# Tracing substitutions in a nanobody against BMERB domain containing 1

The target was BMERB domain containing 1, from Euteleostomi.

Target sequence: MPEEIELEMAKIQRLREVLVRRESELRFMMDDIQLCKDIMNLKKELQNLVAIPEKEKTTTQKKREDELIQKIHKLVQKRDFLVDDAEVERLREQEEDKEMAEFLRIKLKPLDKVTQPPASKVYLSLY

Starting nanobody, numbered sequentially along the chain: DVQLVESGGGLVQPGGSLRLSCAASGDTSSIKQMGWYRQAPGKQRELVATIRRSGKIKYADSVKGRFTISRDNAKNTVYLQMNSLRPEDTAVYYCNALSGTRTKPLEEYWGQGTLVTVSS

Structure prediction before any mutation:
Amino acid sequence: MPEEIELEMAKIQRLREVLVRRESELRFMMDDIQLCKDIMNLKKELQNLVAIPEKEKTTTQKKREDELIQKIHKLVQKRDFLVDDAEVERLREQEEDKEMAEFLRIKLKPLDKVTQPPASKVYLSLY
Amino acid sequence: DVQLVESGGGLVQPGGSLRLSCAASGDTSSIKQMGWYRQAPGKQRELVATIRRSGKIKYADSVKGRFTISRDNAKNTVYLQMNSLRPEDTAVYYCNALSGTRTKPLEEYWGQGTLVTVSS
């Protein structure tokens, strides 16, 4: 029946939307993990340079120290942008889920009991 | 694709004010940040101000307190209100946008630039 086909197509489209969102969340987590690792490694190198008494530091070591400070700052700013933008996306997805749930409650049988995912805050709590 | 069109540049005396506009068109729903950069003759292009999709704003130290960035989402337009202008603010001002999705890399888009001259 055409009505059954329309209902099944809506169910499939919603599942597809859920999968795209989860892929996006995973990619954000992977990027954030890599940024945290890069920042940590640069901080370790900086700590080793800072431990050298100023009287004993070479010009090259002082230049590297300054370079590390600037690199760390840039990576921290990049991470701040990623986290900020991921929160904006999470709020948009949450609003879309509220609108879709209301639409389906009014127009269709409760398909969303089975297929509607919760909005996930777990990935952003690593912030 | 995103297209950016700047306007509002011109000649102004020191202490004066100008308001720059940058209208975005095309795939504006993918824009994550808009901002202004400037390039004085013989200098490298430098950040002036940015505004993120979240509403977070960042200014270069040299313009804090004098310049204000704002956004009109309905028109996909950002503004730069420049007050207390100084001769060192003389530059070509470029609109910039960062666009992309969480699954695709950010891409930068630039306007053609608008000249601001601060001179007596």

All structures and binding outcomes here were computed, not measured.

## Step 1: Q33E + S54R + K58E + T103G

Binder Q33 (CDR1) rested against target F81, S54 and K58 (CDR2) hydrogen-bonded to target D84 and Q77, and T103 (CDR3) grazed target R27. With these substitutions, predicted affinity fell far below that of the starting design. No reliable pose emerged. Adding glutamates near an acidic surface may have hurt, but no single cause could be separated.

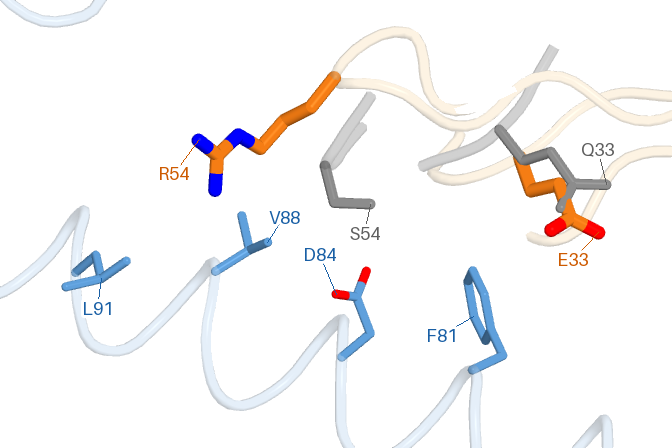
S54R and Q33E near target F81, D84 and V88, with old side chains gray, new ones orange and target residues blue. Here and below, any dashes link polar atoms that lie close in one sampled model; only those that persist from model to model count as bonds in the text.

## Step 2: K32H + R52A + K56H + K58H

Binder K32 (CDR1) formed a salt bridge with target D85, R52 with target D80 and D84, and K56 with target D84. K58 bonded to target Q77. The model indicated a greatly weakened interface and could not place the binder with confidence. Alanine is uncharged and histidine mostly so, which probably left the target's carboxylates without partners.

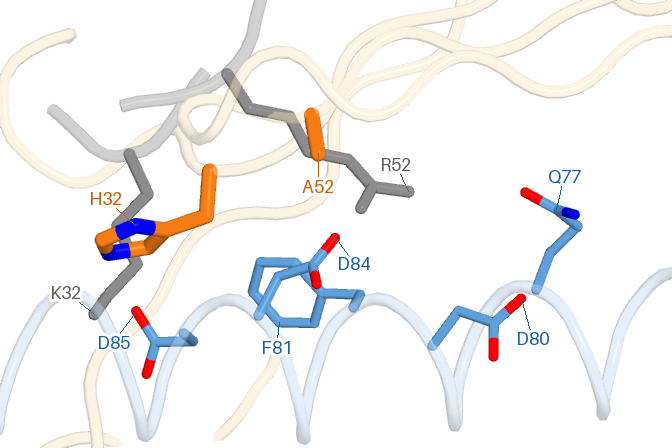
K32H and R52A beside target D80, F81, D84 and D85.

## Step 3: T103V

Binder T103 made only glancing contact with target R27. Once it became valine, the binder was expected to grip about as tightly as before. Valine grazed the same residue, although binder K58 lost its bond to target Q77. The threonine hydroxyl apparently contributed little, and the starting design was retained.

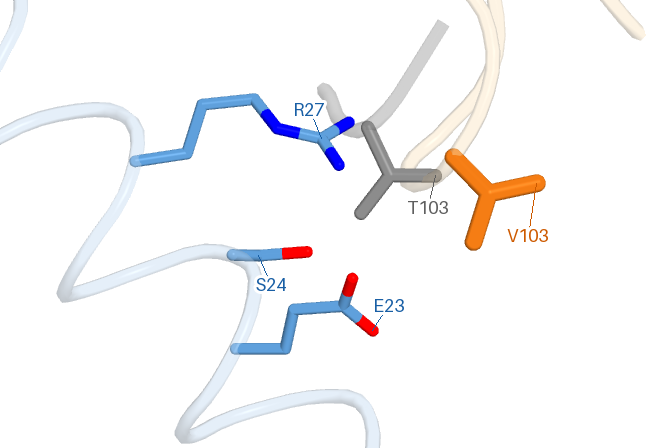
T103V near target E23, S24 and R27.

## Step 4: K104E

Binder K104, in CDR3, had no persistent contact with the target. With K104E, predicted affinity rose, making this the best design so far. The glutamate only brushed target R27. A negative charge may suit that arginine's surroundings better than a positive one, though so faint a contact did not establish the reason.

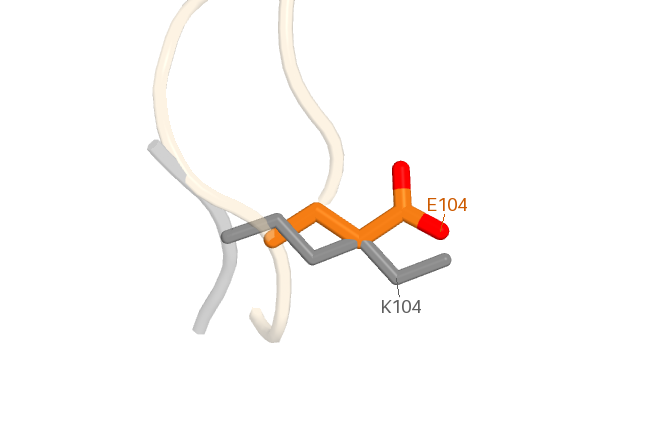
K104E, with no target residue close enough to be drawn.

## Step 5: K32N + Q33F + R52N + K58N

Binder K32 and R52 flanked target F81 and paired with the nearby aspartates, while Q33 and K58 lightly touched target F81 and Q77. In the model, these substitutions severely weakened the interface, and no dependable pose remained. Asparagine is short and neutral, so lost salt bridges were a likely cause, possibly compounded by bulk at position 33.

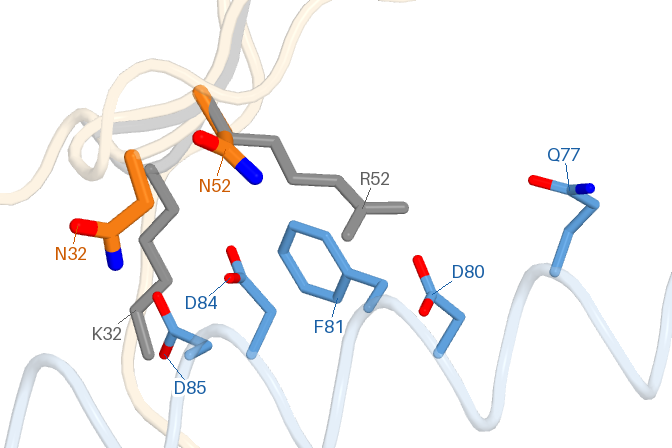
R52N and K32N near target D80, F81, D84 and D85.

## Step 6: T103Y

In the best design so far, binder T103 shared a backbone hydrogen bond with target R27. Once tyrosine replaced it, the predicted grip was looser, so it was not kept. The ring lay against target S24 and R27, while binder R102 gained contact with target S24 and lost a salt bridge to target E17. Rearranging the loop may have cost more than the added packing returned.

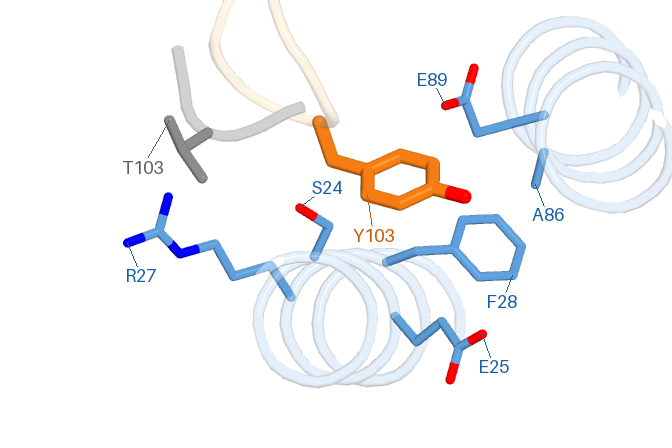
T103Y among target S24, R27 and F28.

## Step 7: Q33A + L98F + T101S + T103Y

Binder Q33 skimmed target F81, and T103 had its backbone bond to target R27. L98 and T101, in CDR3, made no lasting contact. With all four substitutions, predicted affinity rose, and the set was carried forward.

The pose shifted. Binder F98 settled against target K74, Q77, K78 and F81, while A33 and T50 packed against that same F81. Binder Y103 kept the backbone bond, S101 brushed target R27, and framework Y37 bonded to target Q77, though R52 and K56 each lost a salt bridge. Better enclosure of the target's aromatic ring plausibly explained the gain, but this step could not apportion credit.

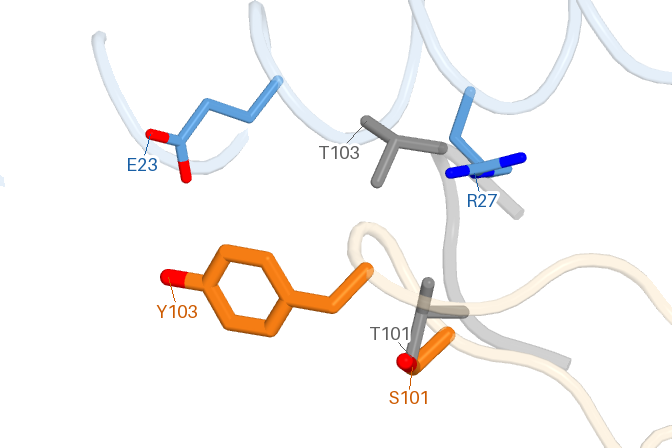
T103Y and T101S near target E23 and R27.

## Step 8: K32R + R53P + S54P + L106I

Binder K32 paired with target D85, and R53 with target D85 and E89. R53 and S54 made backbone bonds with target D84, and L106 (CDR3) lay against target K78 and L82. The modelled interface became far weaker, with no trustworthy pose. Proline lacks a backbone NH and restricts loop shape, so two in succession may have disrupted CDR2 as well as removing its R53 charge.

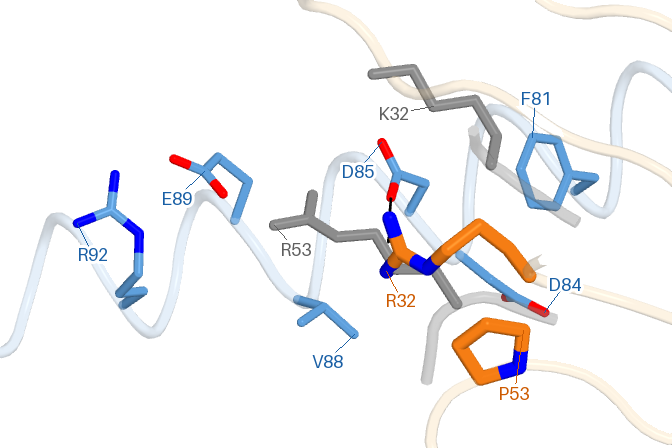
R53P and K32R near target D84, D85, V88 and E89.

## Step 9: T50Y + F98I + R102I + P105R

Binder T50 and F98 both contacted target F81, R102 formed a salt bridge with target E23, and P105 grazed target R27 and D31. Once these were substituted, the binder was predicted to hold far more loosely, and its placement was uncertain. Disturbing the packing around target F81 or losing the salt bridge could each have contributed.

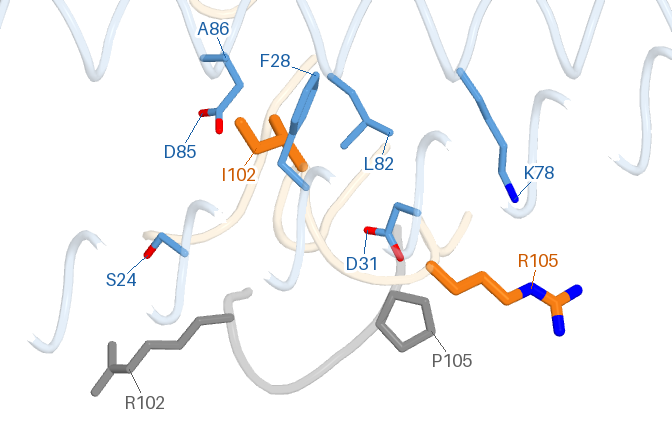
R102I and P105R near target S24, F28, D31 and L82.

## Step 10: A33Q + S54G + Y103S + E104K

Binder A33 sat against target F81, S54 hydrogen-bonded to target D84, Y103 shared a backbone bond with target R27, and E104 brushed that arginine. With these substitutions, computed affinity dropped steeply, and no credible pose was found. The set removed the serine hydroxyl and reversed two retained substitutions, so several losses may have added up.

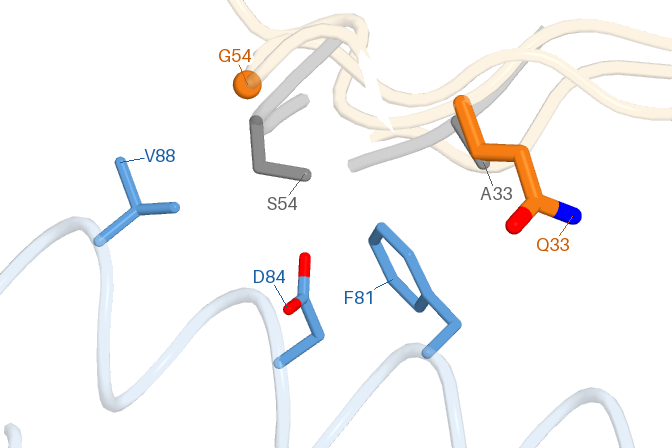
S54G and A33Q near target F81, D84 and V88.

## Step 11: A33D + R52S + S54T + P105R

Binder A33 and R52 contacted target F81, R52 also paired with target D80, and S54 bonded to target D84. P105 was marginal to the interface. The model predicted a much weaker interface and gave no settled pose. Removing a positive charge while placing a carboxylate beside an aromatic ring probably suited this acidic, partly hydrophobic patch poorly.

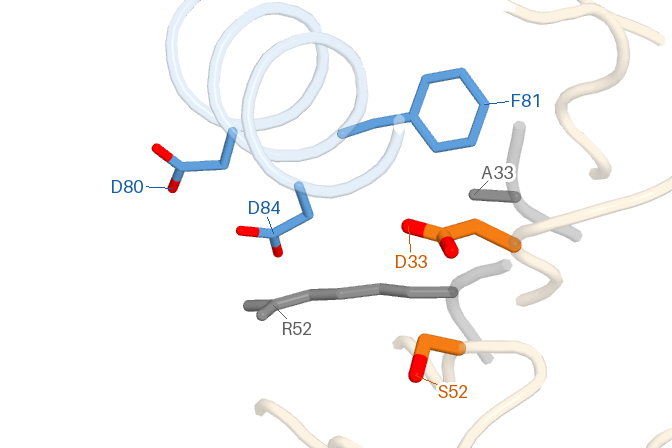
R52S and A33D near target D80, F81 and D84.

## Step 12: A33Q

Binder A33 packed against target F81. Once glutamine alone was restored, the expected grip was far looser than in the best design so far. Glutamine still reached the ring, but the pose moved. Binder K32 and L106 gained contact with target F81, T50 lost it, and R53 lost its bonds to target D84 and E89.

The arrangement reached in step 7 therefore seemed to need a small side chain here. A33Q might by itself have accounted for much of the loss in step 10.

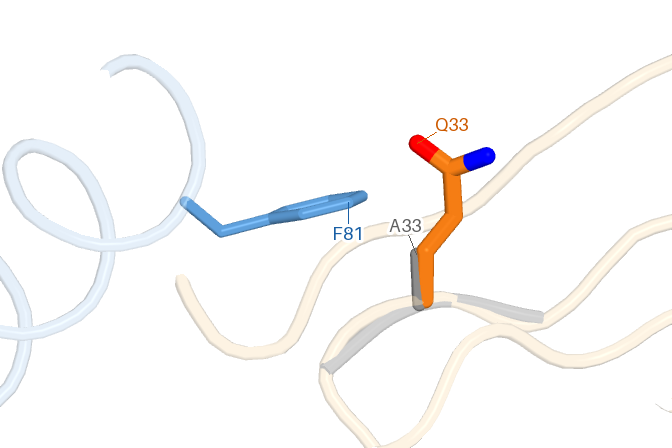
A33Q beside target F81.

## Step 13: R52G + R53I + S54N + L106W

Binder R52, R53 and S54 engaged target D80, D84, D85 and E89 between them, and L106 contacted target K78 and L82. With these substitutions, predicted affinity fell sharply. In a shifted pose, binder G52 made no steady contact, I53 and N54 reached only target V88, and W106 lay against target L82 and D85. New salt bridges from binder K56 and K58 apparently could not make up for the lost arginine interactions.

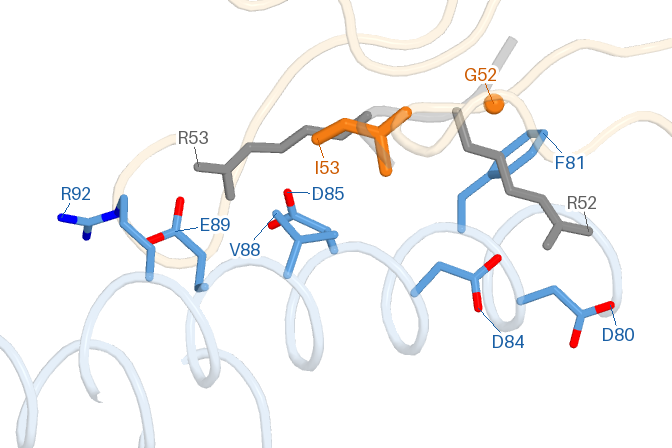
R53I and R52G near target D80, D84, D85, V88 and E89.

## Step 14: G55N

Binder G55, in CDR2, had no regular contact with the target. According to the model, G55N left the interface about as strong as before. Asparagine made no steady contact either, suggesting that the loop tolerated it without benefit. Glycine was retained.

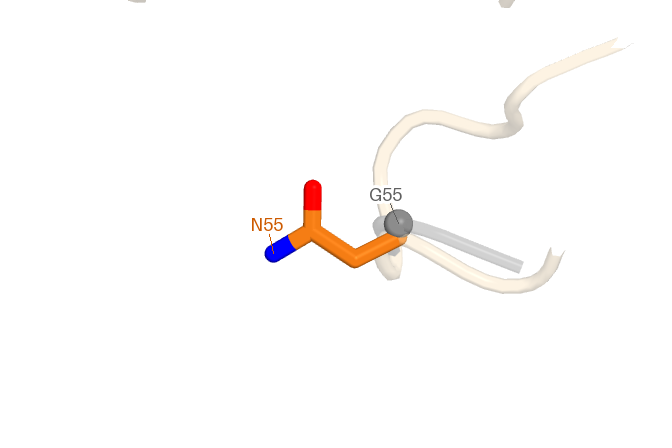
G55N, with no target residue near enough to show.

## Step 15: A33Q + S54G + K58N + E104K

Binder A33 contacted target F81, S54 bonded to target D84, and E104 skimmed target R27. K58 no longer had a steady partner. Once these substitutions were made, the predicted hold was far looser, with no convincing pose. A33Q had been very costly alone, so this result said little about the other three.

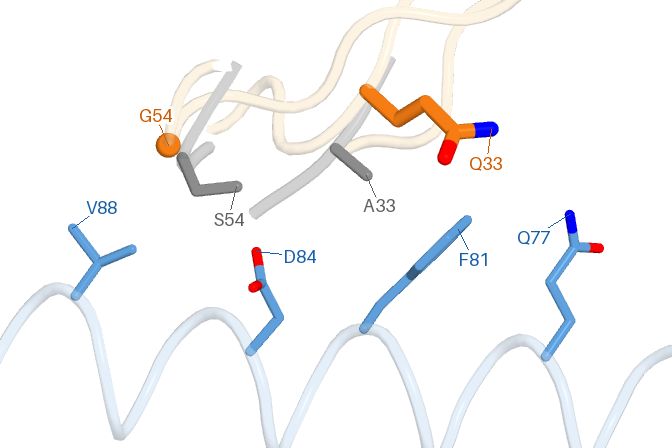
S54G and A33Q near target Q77, F81, D84 and V88.

## Step 16: S29K + I31V + K58D + E108T

Binder S29 and I31 (CDR1) and K58 had no sustained target contact, whereas E108 (CDR3) formed a salt bridge with target K74. With these substitutions, predicted affinity rose, giving a new best design so far.

Binder K29, V31 and D58 still lacked steady contacts, and T108 merely grazed target K78. Elsewhere, binder K32 gained packing on target L82 and L106 on target D31 and L35, while R53 and S54 lost their backbone bonds to target D84. The benefit may have come indirectly from loop repositioning, and no one substitution could be credited.

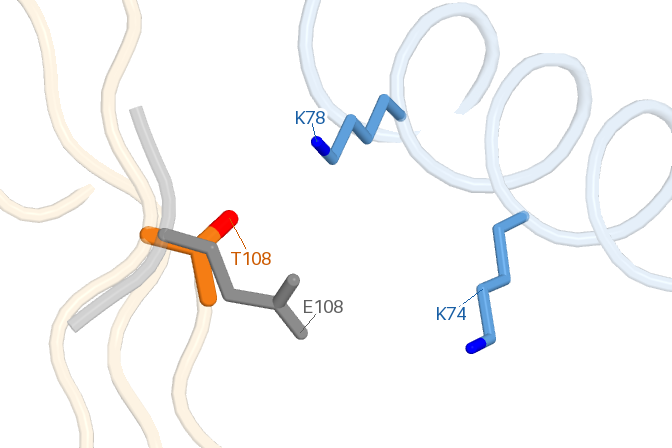
E108T near target K74 and K78.

## Step 17: R52M + R53S + Y103W + P105F

Binder R52 lay against target F81 and D84, R53 paired with target D85 and E89, and Y103 and P105 lightly touched target R27. The model indicated a drastically weakened interface and offered no reliable pose. Losing both arginines beside the acidic patch was a plausible cause, although the larger CDR3 rings could also have interfered.

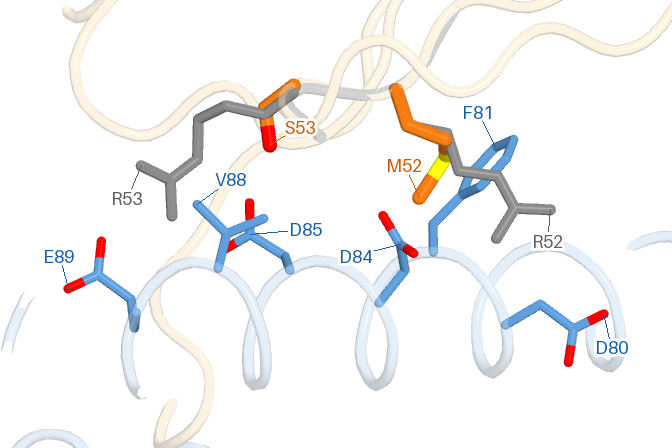
R52M and R53S near target D80, F81, D84, D85 and E89.

## The final design and the target's preferences

The best design overall came from step 16. It carried S29K + I31V + Q33A + K58D + L98F + T101S + T103Y + K104E + E108T and was predicted to bind far better than the start, with a confidently modelled interface.

Final sequence: DVQLVESGGGLVQPGGSLRLSCAASGDTKSVKAMGWYRQAPGKQRELVATIRRSGKIDYADSVKGRFTISRDNAKNTVYLQMNSLRPEDTAVYYCNAFSGSRYEPLETYWGQGTLVTVSS

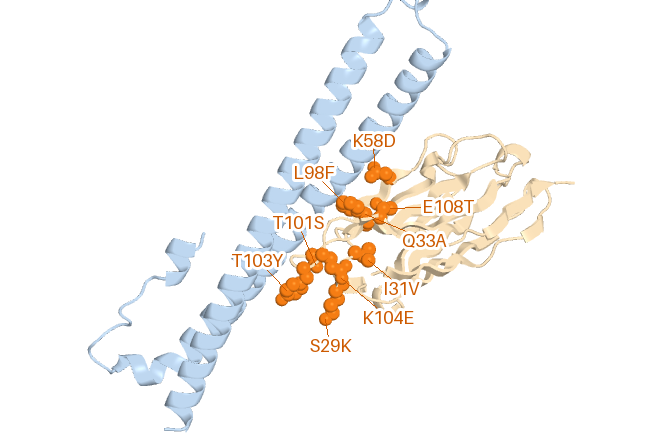
The whole final complex, with the target pale blue, the binder pale orange and side chains that differ from the start as orange spheres.

The predictions favored close packing around F81 and L82 on the target's helical surface. This came from a small alanine at binder position 33, an aromatic ring at 98, T50, R52 and the hydrophobic L106, which also reached target D31 and L35.

Around that core, they favored long, positive binder side chains facing target acids: K32 at D85, R53 at D85 and E89, R52 beside D84, and R102 at E23. Hydroxyl groups on binder S54 and Y37 supplied hydrogen bonds to target D84 and Q77. Positive charge did not help everywhere, since glutamate did better than lysine at binder position 104.

The predictions argued against restoring glutamine at binder position 33 in the final arrangement, and against adding Y103 without its accompanying substitutions. Every variant that replaced binder R52 or R53 was also predicted to bind far worse, although those positions were only ever changed alongside others.